# Side-chain swaps in an antibody Fv against a Priestia koreensis protein

The target is an N-acetyltransferase domain-containing protein from Priestia koreensis.

Target sequence: MQSIHSSLDYFITTDQELFDQSFICDYLHNTSYWAKGRPYDVIQKSIHNSLSFGLFKGSPSNKKQVGFARLVTDQATFAYLADVFVVEVERGQGLGKWMVETVLTHPEISDIKRVMLVTNDAHDLYAQFGFTSLATPEKVMELKRQRP

Starting Fv, numbered sequentially along each chain: VH: DVQLQESGPSLVKPSQTLSLTCSVTGDSVTSRFWSWIRKFPGNRLEYMGYVSFFGFAVYNPSLKSRISITRDTSKNQYYLDLNSVTTEDTATYYCANERGYYWGQGTLVTVSA VL: DIVLTQSPATLSVTPGNSVSLSCRASQSVKRFLHWYQQKSHESPRLLIKYISTLHSGIPSRFSGSGSGTDFTLSINSVETEDFGMYFCQQGKDYLPTFGGGTKLEIK

Predicted starting complex, target first:
């Protein structure tokens, strides 16, 4: 499934055959603050098992991947938005906002009652989409594993 | 209650730009996706495109370089511009919300010399 | 590129009889198949969403069925106000598309 930007030379797709896997792995492993050091095989498994979105400059026949997002989801009751990025040189054009809107309006996602995310620094972006802090954070529990 | 009303010219000459306005009442133009749909004389419907919450647009590929859908949040309106029209663009034009729950009454636009 | 093919193009029926209208998709649209009605001099109205869910205010004589690529709108005991155009629409892509329509007319 594909969405083409209305005025800029960019597109978004969920077709993982078009993804630049090494680009995504390199960014998450080396550049991201949240996934730094994540093994490449773990990254690839997470892409495959998620509803994943690639952001590309150009056309499907002449493309350069410049961003990524994924949803951990059953496409029915819940989704978790993870690994959202646009490469730094492509920022400032509204591409991040466009990608998040495209993700949240995916036909399988748009009627899901609960979409969650974690962010250190993008609260203002996500608030524009209606994300808020948890109303009852004490009801959310996690199991953190520190070691393999 | 949400209401939609189309306005604009009923006659446009070939090669000109068809420009229509949809006025939205009972809801904000920023709270939904808003669409343009047209019905040709042979009763065929065509989904032309929509504008999103943040003003991004999605267009029918058959119209791609000719169509623009925009909005003015201060007037609570959204717009259709269709460039380089021909007689094949003669149709009744509807504004609607993205889920098809609310429709304008439609406006007939004839393209002729 | 999802093409919706509706058949027949025209269906003539005597009021009181039941009819079925066909919509076939060129590829799976999963559950994202909707039905619209358009009477003469009126705007389209949503009848059925997600294959089989009646929209609010639509009479129970309308029903939808099918899956994947093959869908049916059924009207049990057609009434005189039911004559007009019927369109299927897919919502599987970011851009919805309509089928070519079926005209339901009095026999």
């Amino acid at each position: 499934m594909q969405s083409i930007h209305s005025s800029l030379d960019y597109f978004i797709t969920t077709d993982q055959e078009l993804f630049d896997q090494s680009f995504i792995c390199d960014y998450l492993h080396n550049t991201s603050y949240w996934a730094k050091g994540r093994p490449y095989d773990v990254i690839q498994k997470s892409i495959h098992n998620s509803l994943s979105f690639g952001l590309f400059k150009g056309s499907p026949s002449n493309k350069k991947q410049v961003g990524f997002a994924r949803l951990v989801t059953d496409q029915a009751t819940f989704a978790y938005l993870a690994d959202v990025f646009v490469v730094e040189v492509e920022r400032g054009q509204g591409l991040g906002k466009w990608m998040v809107e495209t993700v949240l309006t995916h036909p399988e996602i748009s009627d899901i009652k609960r979409v969650m995310l974690v962010t250190n620094d993008a609260h203002d972006l996500y608030a524009q989409f209606g994300f808020t802090s948890l109303a009852t954070p004490e009801k959310v529990m996690e199991l953190k594993r520190q070691r393999p | 209650d949400v209401q939609l009303q189309e306005s604009g010219p009923s006659l446009v000459k070939p090669s000109q730009t068809l420009s229509l306005t949809c006025s939205v009442t009972g809801d904000s133009v920023t709270s939904r996706f808003w669409s343009w749909i047209r019905k040709f004389p042979g009763n065929r419907l065509e989904y032309m495109g929509y504008v999103s919450f943040f003003g991004f647009a999605v267009y029918n590929p058959s119209l791609k370089s000719r169509i623009s859908i925009t909005r003015d949040t201060s007037k609570n309106q959204y717009y259709l511009d269709l460039n380089s029209v021909t007689t094949e663009d003669t149709a009744t034009y509807y504004c609607a919300n993205e889920r098809g729950y609310y429709w304008g009454q439609g406006t007939l636009v004839t393209v002729s010399a | 590129d999802i093409v919706l093919t509706q058949s027949p193009a025209t269906l003539s029926v005597t009021p009181g009889n039941s009819v079925s209208l066909s919509c076939r998709a060129s590829q799976s649209v999963k559950r994202f198949l909707h039905w619209y009605q358009q009477k003469s001099h009126e705007s389209p109205r949503l009848l059925i969403k997600y294959i089989s869910t009646l929209h609010s205010g639509i009479p129970s004589r309308f029903s939808g069925s099918g899956s994947g690529t093959d869908f049916t709108l059924s009207i049990n005991s057609v009434e005189t106000e039911d004559f007009g155009m019927y369109f299927c629409q897919q919502g599987k892509d970011y851009l919805p598309t309509f089928g070519g329509g079926t005209k339901l007319e009095i026999k």

None of these binders has been made or assayed, so every structure and outcome is a prediction.

1. The first mutant combines heavy F53R and light D93E. Heavy F53 only grazes target E101, and light D93 grazes target M1 and P107. Compared with the starting design, the mutant shows a predicted gain in affinity and becomes the incumbent. The new residues make the same marginal contacts, which leave the gain unexplained, and neither swap can be credited alone.

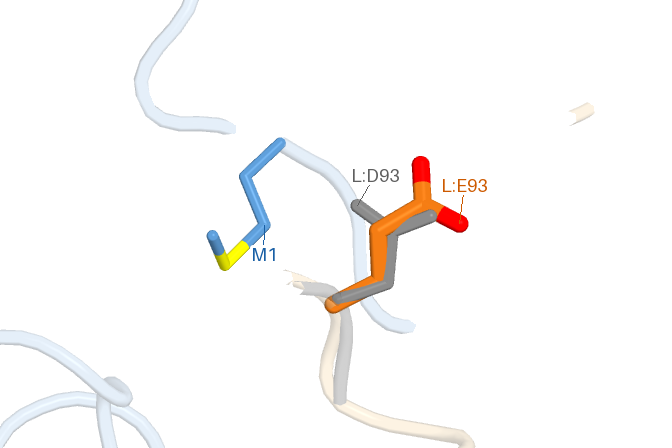
Light D93E beside target M1, with the old side chain gray, the new one orange and the target blue. The close-ups each come from a single predicted structure, whose polar contacts are dashed; the description keeps to bonds found in a majority of the models.

2. Heavy R99H replaces an arginine that forms a salt bridge with target D111. Under this swap, the interface is expected to weaken, so the incumbent stays. Histidine finds no lasting contact, probably because it is too short and too seldom charged to pair with the aspartate.

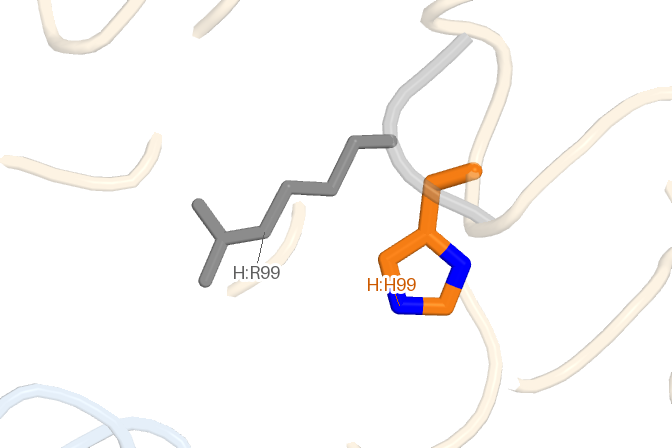
Heavy R99H, with the old binder laid onto the new pose and no target residue near enough to draw.

3. Heavy R99K changes the same partner of target D111, while light F32L replaces a ring resting against target P107 and E108. Together they leave the modelled hold far looser and are dropped. Lysine only brushes D111, leucine keeps just P107, and light R31 loses its salt bridge to E108, amid other packing shifts. The ring may help organize the contacts around E108, though the two effects cannot be separated.

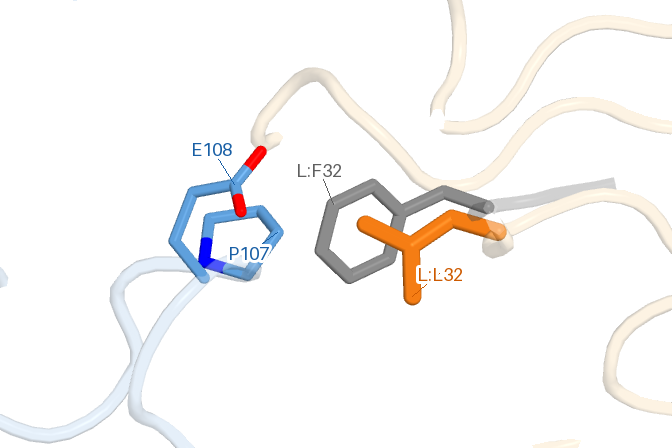
Light F32L with target P107 and E108.

4. Heavy F54M alters a residue lying against target K97, Q128 and F129. Relative to the incumbent, the mutant gains predicted affinity, and the swap is carried forward. Methionine keeps those neighbors, adds packing against target E101 and hydrogen-bonds to it through its own backbone. A flexible hydrophobic chain may let the loop settle better than a rigid ring does.

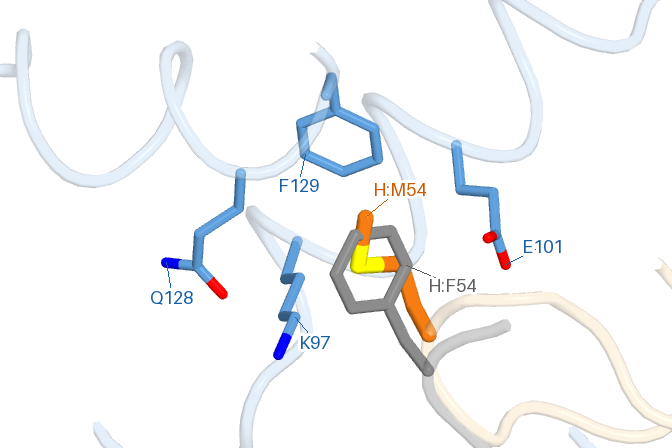
Heavy F54M among target K97, E101, Q128 and F129.

5. This mutant carries heavy F33H, V58N and E98W. Beforehand, heavy F33 rests on target E101 and T105, heavy V58 skims target S3, and heavy E98 has no stable partner. The computed interface becomes stronger, and all three swaps are kept. Histidine hydrogen-bonds to T105, tryptophan packs against it, and asparagine hydrogen-bonds to S3. Elsewhere, the heavy R53 backbone bonds to E101, heavy R99 bonds to target S110, and light Y94 reaches T105. Giving the target's hydroxyls partners plausibly helps, but no single swap is isolated.

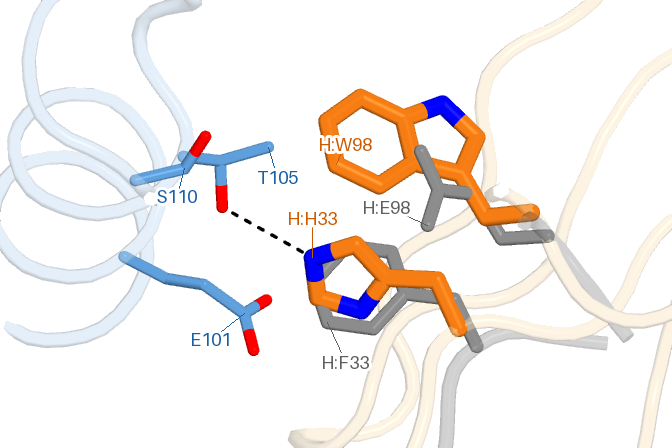
Heavy F33H and E98W with target E101, T105 and S110.

6. Light Y50R replaces a tyrosine hydrogen-bonded to target D111. It leaves the predicted hold about as it was, and the incumbent keeps tyrosine. Arginine forms a salt bridge with D111, but heavy R99 already supplies one, so another positive charge may barely repay the cost of shedding water.

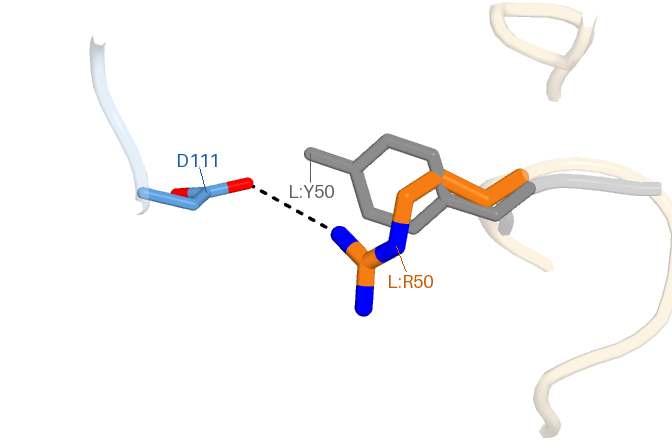
Light Y50R with target D111.

7. Light F32V and E93M change the ring against target P107 and E108 and a glutamate that now rests on target M1. Against the incumbent, the mutant shows a large predicted loss of affinity and is discarded. It has no reliable bound structure, so contacts cannot explain the loss. Valine may be too small to replace the ring, though methionine could also contribute.

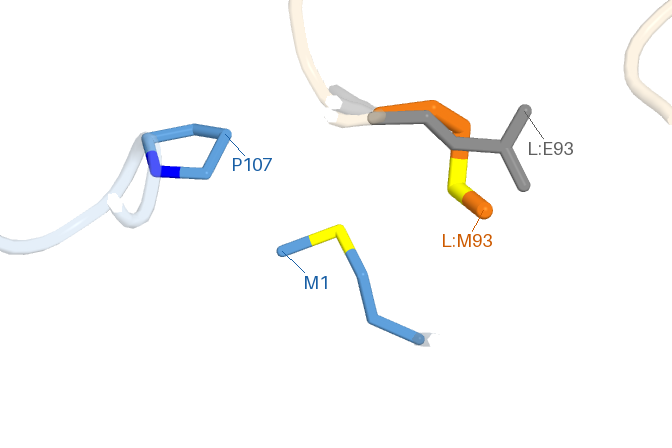
Light E93M near target M1 and P107, with the mutant laid onto the earlier design's pose.

8. Heavy A57M accompanies light Y94N. The alanine hardly meets target S6, whereas the tyrosine nestles among target M1, Q2, S3, T102, T105 and H106 and hydrogen-bonds to the T102 backbone. The modelled interface becomes far weaker, and neither swap is kept. Methionine remains marginal, and asparagine merely skims M1, Q2 and S3. Losing the tyrosine's broad contact is the likeliest cause.

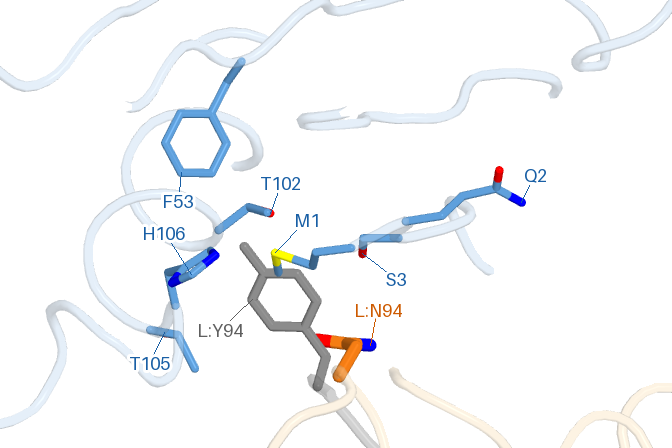
Light Y94N with target M1, Q2, S3, F53, T102, T105 and H106.

9. Heavy Y50F and R53Y replace a tyrosine grazing target T105 and an arginine whose backbone bonds to target E101. They leave the predicted grip much looser, so the incumbent stands. Phenylalanine makes no lasting contact, and the new tyrosine leans on target F129. Heavy positions 53 and 54 both lose their backbone bonds to E101, which added packing nearby apparently cannot offset.

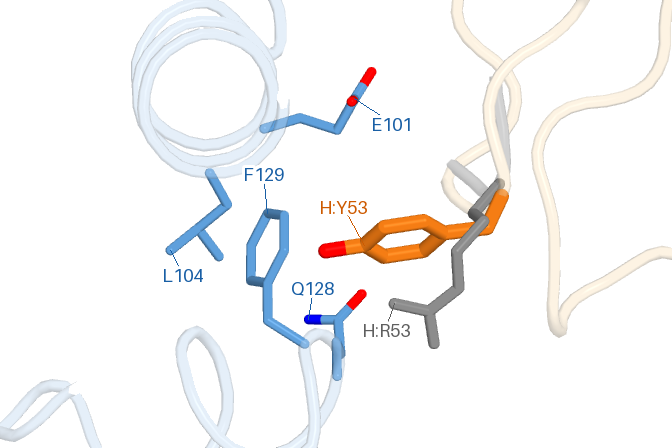
Heavy R53Y with target E101, L104, Q128 and F129.

10. Heavy F56G comes with light R31V and G91R. Heavy F56 lies against target K97 and W98, light R31 forms a salt bridge with target E108, and light G91 brushes target P107. The mutant shows a steep loss of computed affinity and is set aside. It cannot be placed on the target with confidence. Lost aromatic packing, a lost charge pair and crowding by the new arginine are all possible causes.

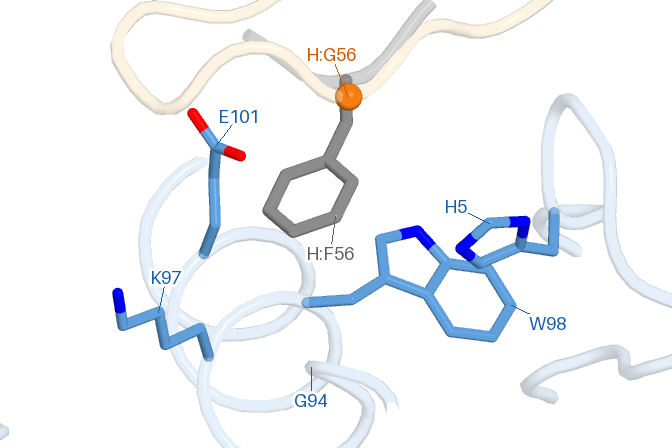
Heavy F56G with target H5, G94, K97, W98 and E101.

11. Heavy R53T changes only the arginine whose backbone bonds to target E101. Under this swap, the interface is predicted to weaken, and arginine stays. Threonine also hydrogen-bonds to E101, but no longer through its backbone, suggesting that the bond's geometry matters.

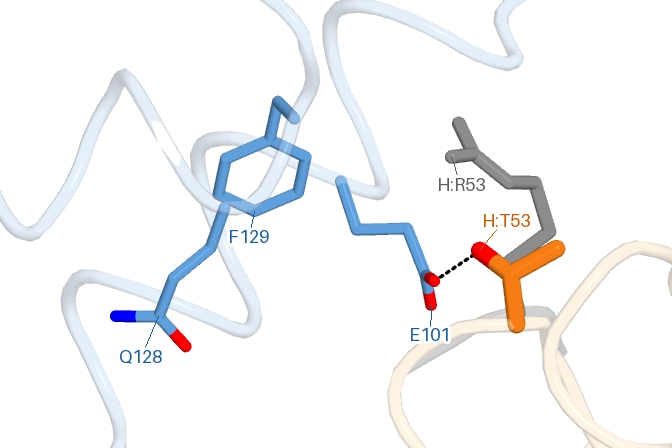
Heavy R53T with target E101, Q128 and F129.

12. Heavy S52H and W98F replace a serine hydrogen-bonded to target E101 and the tryptophan covering target T105. The expected hold is far looser, and both are dropped. No dependable pose emerges to show why. Histidine may crowd the serine's site, and phenylalanine may cover T105 less well.

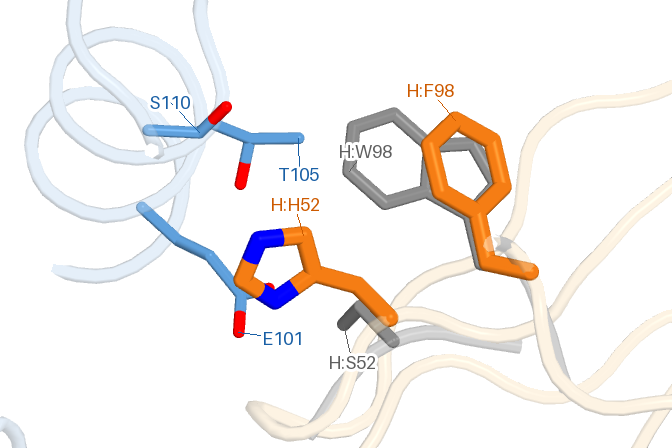
Heavy S52H and W98F near target E101, T105 and S110, with the mutant laid onto the earlier design's pose.

13. Heavy Y50S, S52T and R99E alter, respectively, a faint contact with target T105, a hydrogen bond to target E101, and bonds to target S110 and D111. Predicted affinity falls far below the incumbent's, and none is retained. Threonine still bonds to E101, but the new serine and glutamate lack stable partners. Heavy H33 loses its bond to T105, heavy W98 its packing there, and heavy R53 its backbone bond to E101. Repulsion between glutamate and D111 may contribute to this wider disruption.

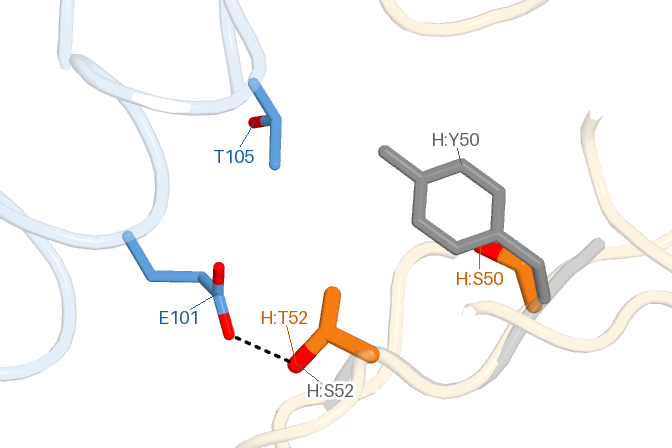
Heavy S52T and Y50S with target E101 and T105.

14. Heavy R99K and light F32H replace the arginine bonded to target S110 and D111 and the ring against target P107 and E108. The modelled interface becomes neither clearly stronger nor weaker, so the incumbent remains. Lysine keeps the D111 salt bridge without the S110 bond, while histidine preserves the packing and hydrogen-bonds to E108. Mutant 3 pairs the same lysine with leucine and fares far worse, which points to the value of a ring, although its incumbent differs.

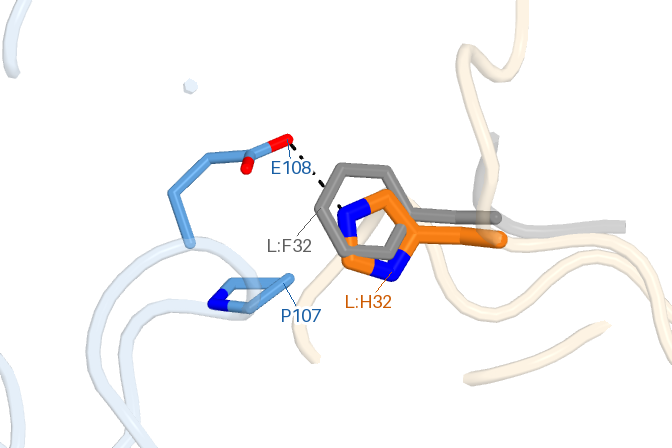
Light F32H with target P107 and E108.

The best design is mutant 5, carrying heavy F33H, F53R, F54M, V58N and E98W with light D93E. It is predicted to bind far better than the start, through a confidently modelled interface.

Final Fv: VH: DVQLQESGPSLVKPSQTLSLTCSVTGDSVTSRHWSWIRKFPGNRLEYMGYVSRMGFANYNPSLKSRISITRDTSKNQYYLDLNSVTTEDTATYYCANWRGYYWGQGTLVTVSA VL: DIVLTQSPATLSVTPGNSVSLSCRASQSVKRFLHWYQQKSHESPRLLIKYISTLHSGIPSRFSGSGSGTDFTLSINSVETEDFGMYFCQQGKEYLPTFGGGTKLEIK

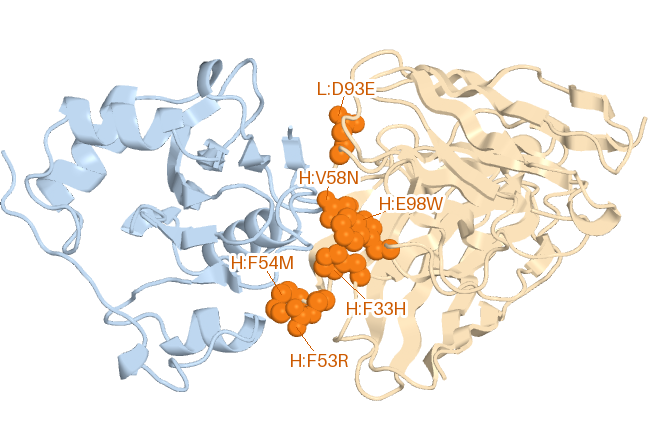
The final complex, with the target pale blue, the binder pale orange and side chains that differ from the start as orange spheres.

The predictions favor a binder that pairs with the target's acidic residues. Target E101 takes hydrogen bonds from small heavy S52 and the backbones of heavy R53 and M54. Target D111 suits a long positive side chain at heavy 99, with tyrosine or arginine at light 50, and target E108 pairs with light K30 and R31.

Around these, the favored packing comes from flexible heavy M54 and rings at light 94, light 32, heavy 56 and heavy 98, while polar heavy H33 and N58 meet target T105 and S3. Much of this evidence comes from combined swaps. The predictions argue against trading those rings for smaller side chains, putting histidine or an acid at heavy 99, or disturbing the backbone bonds to target E101.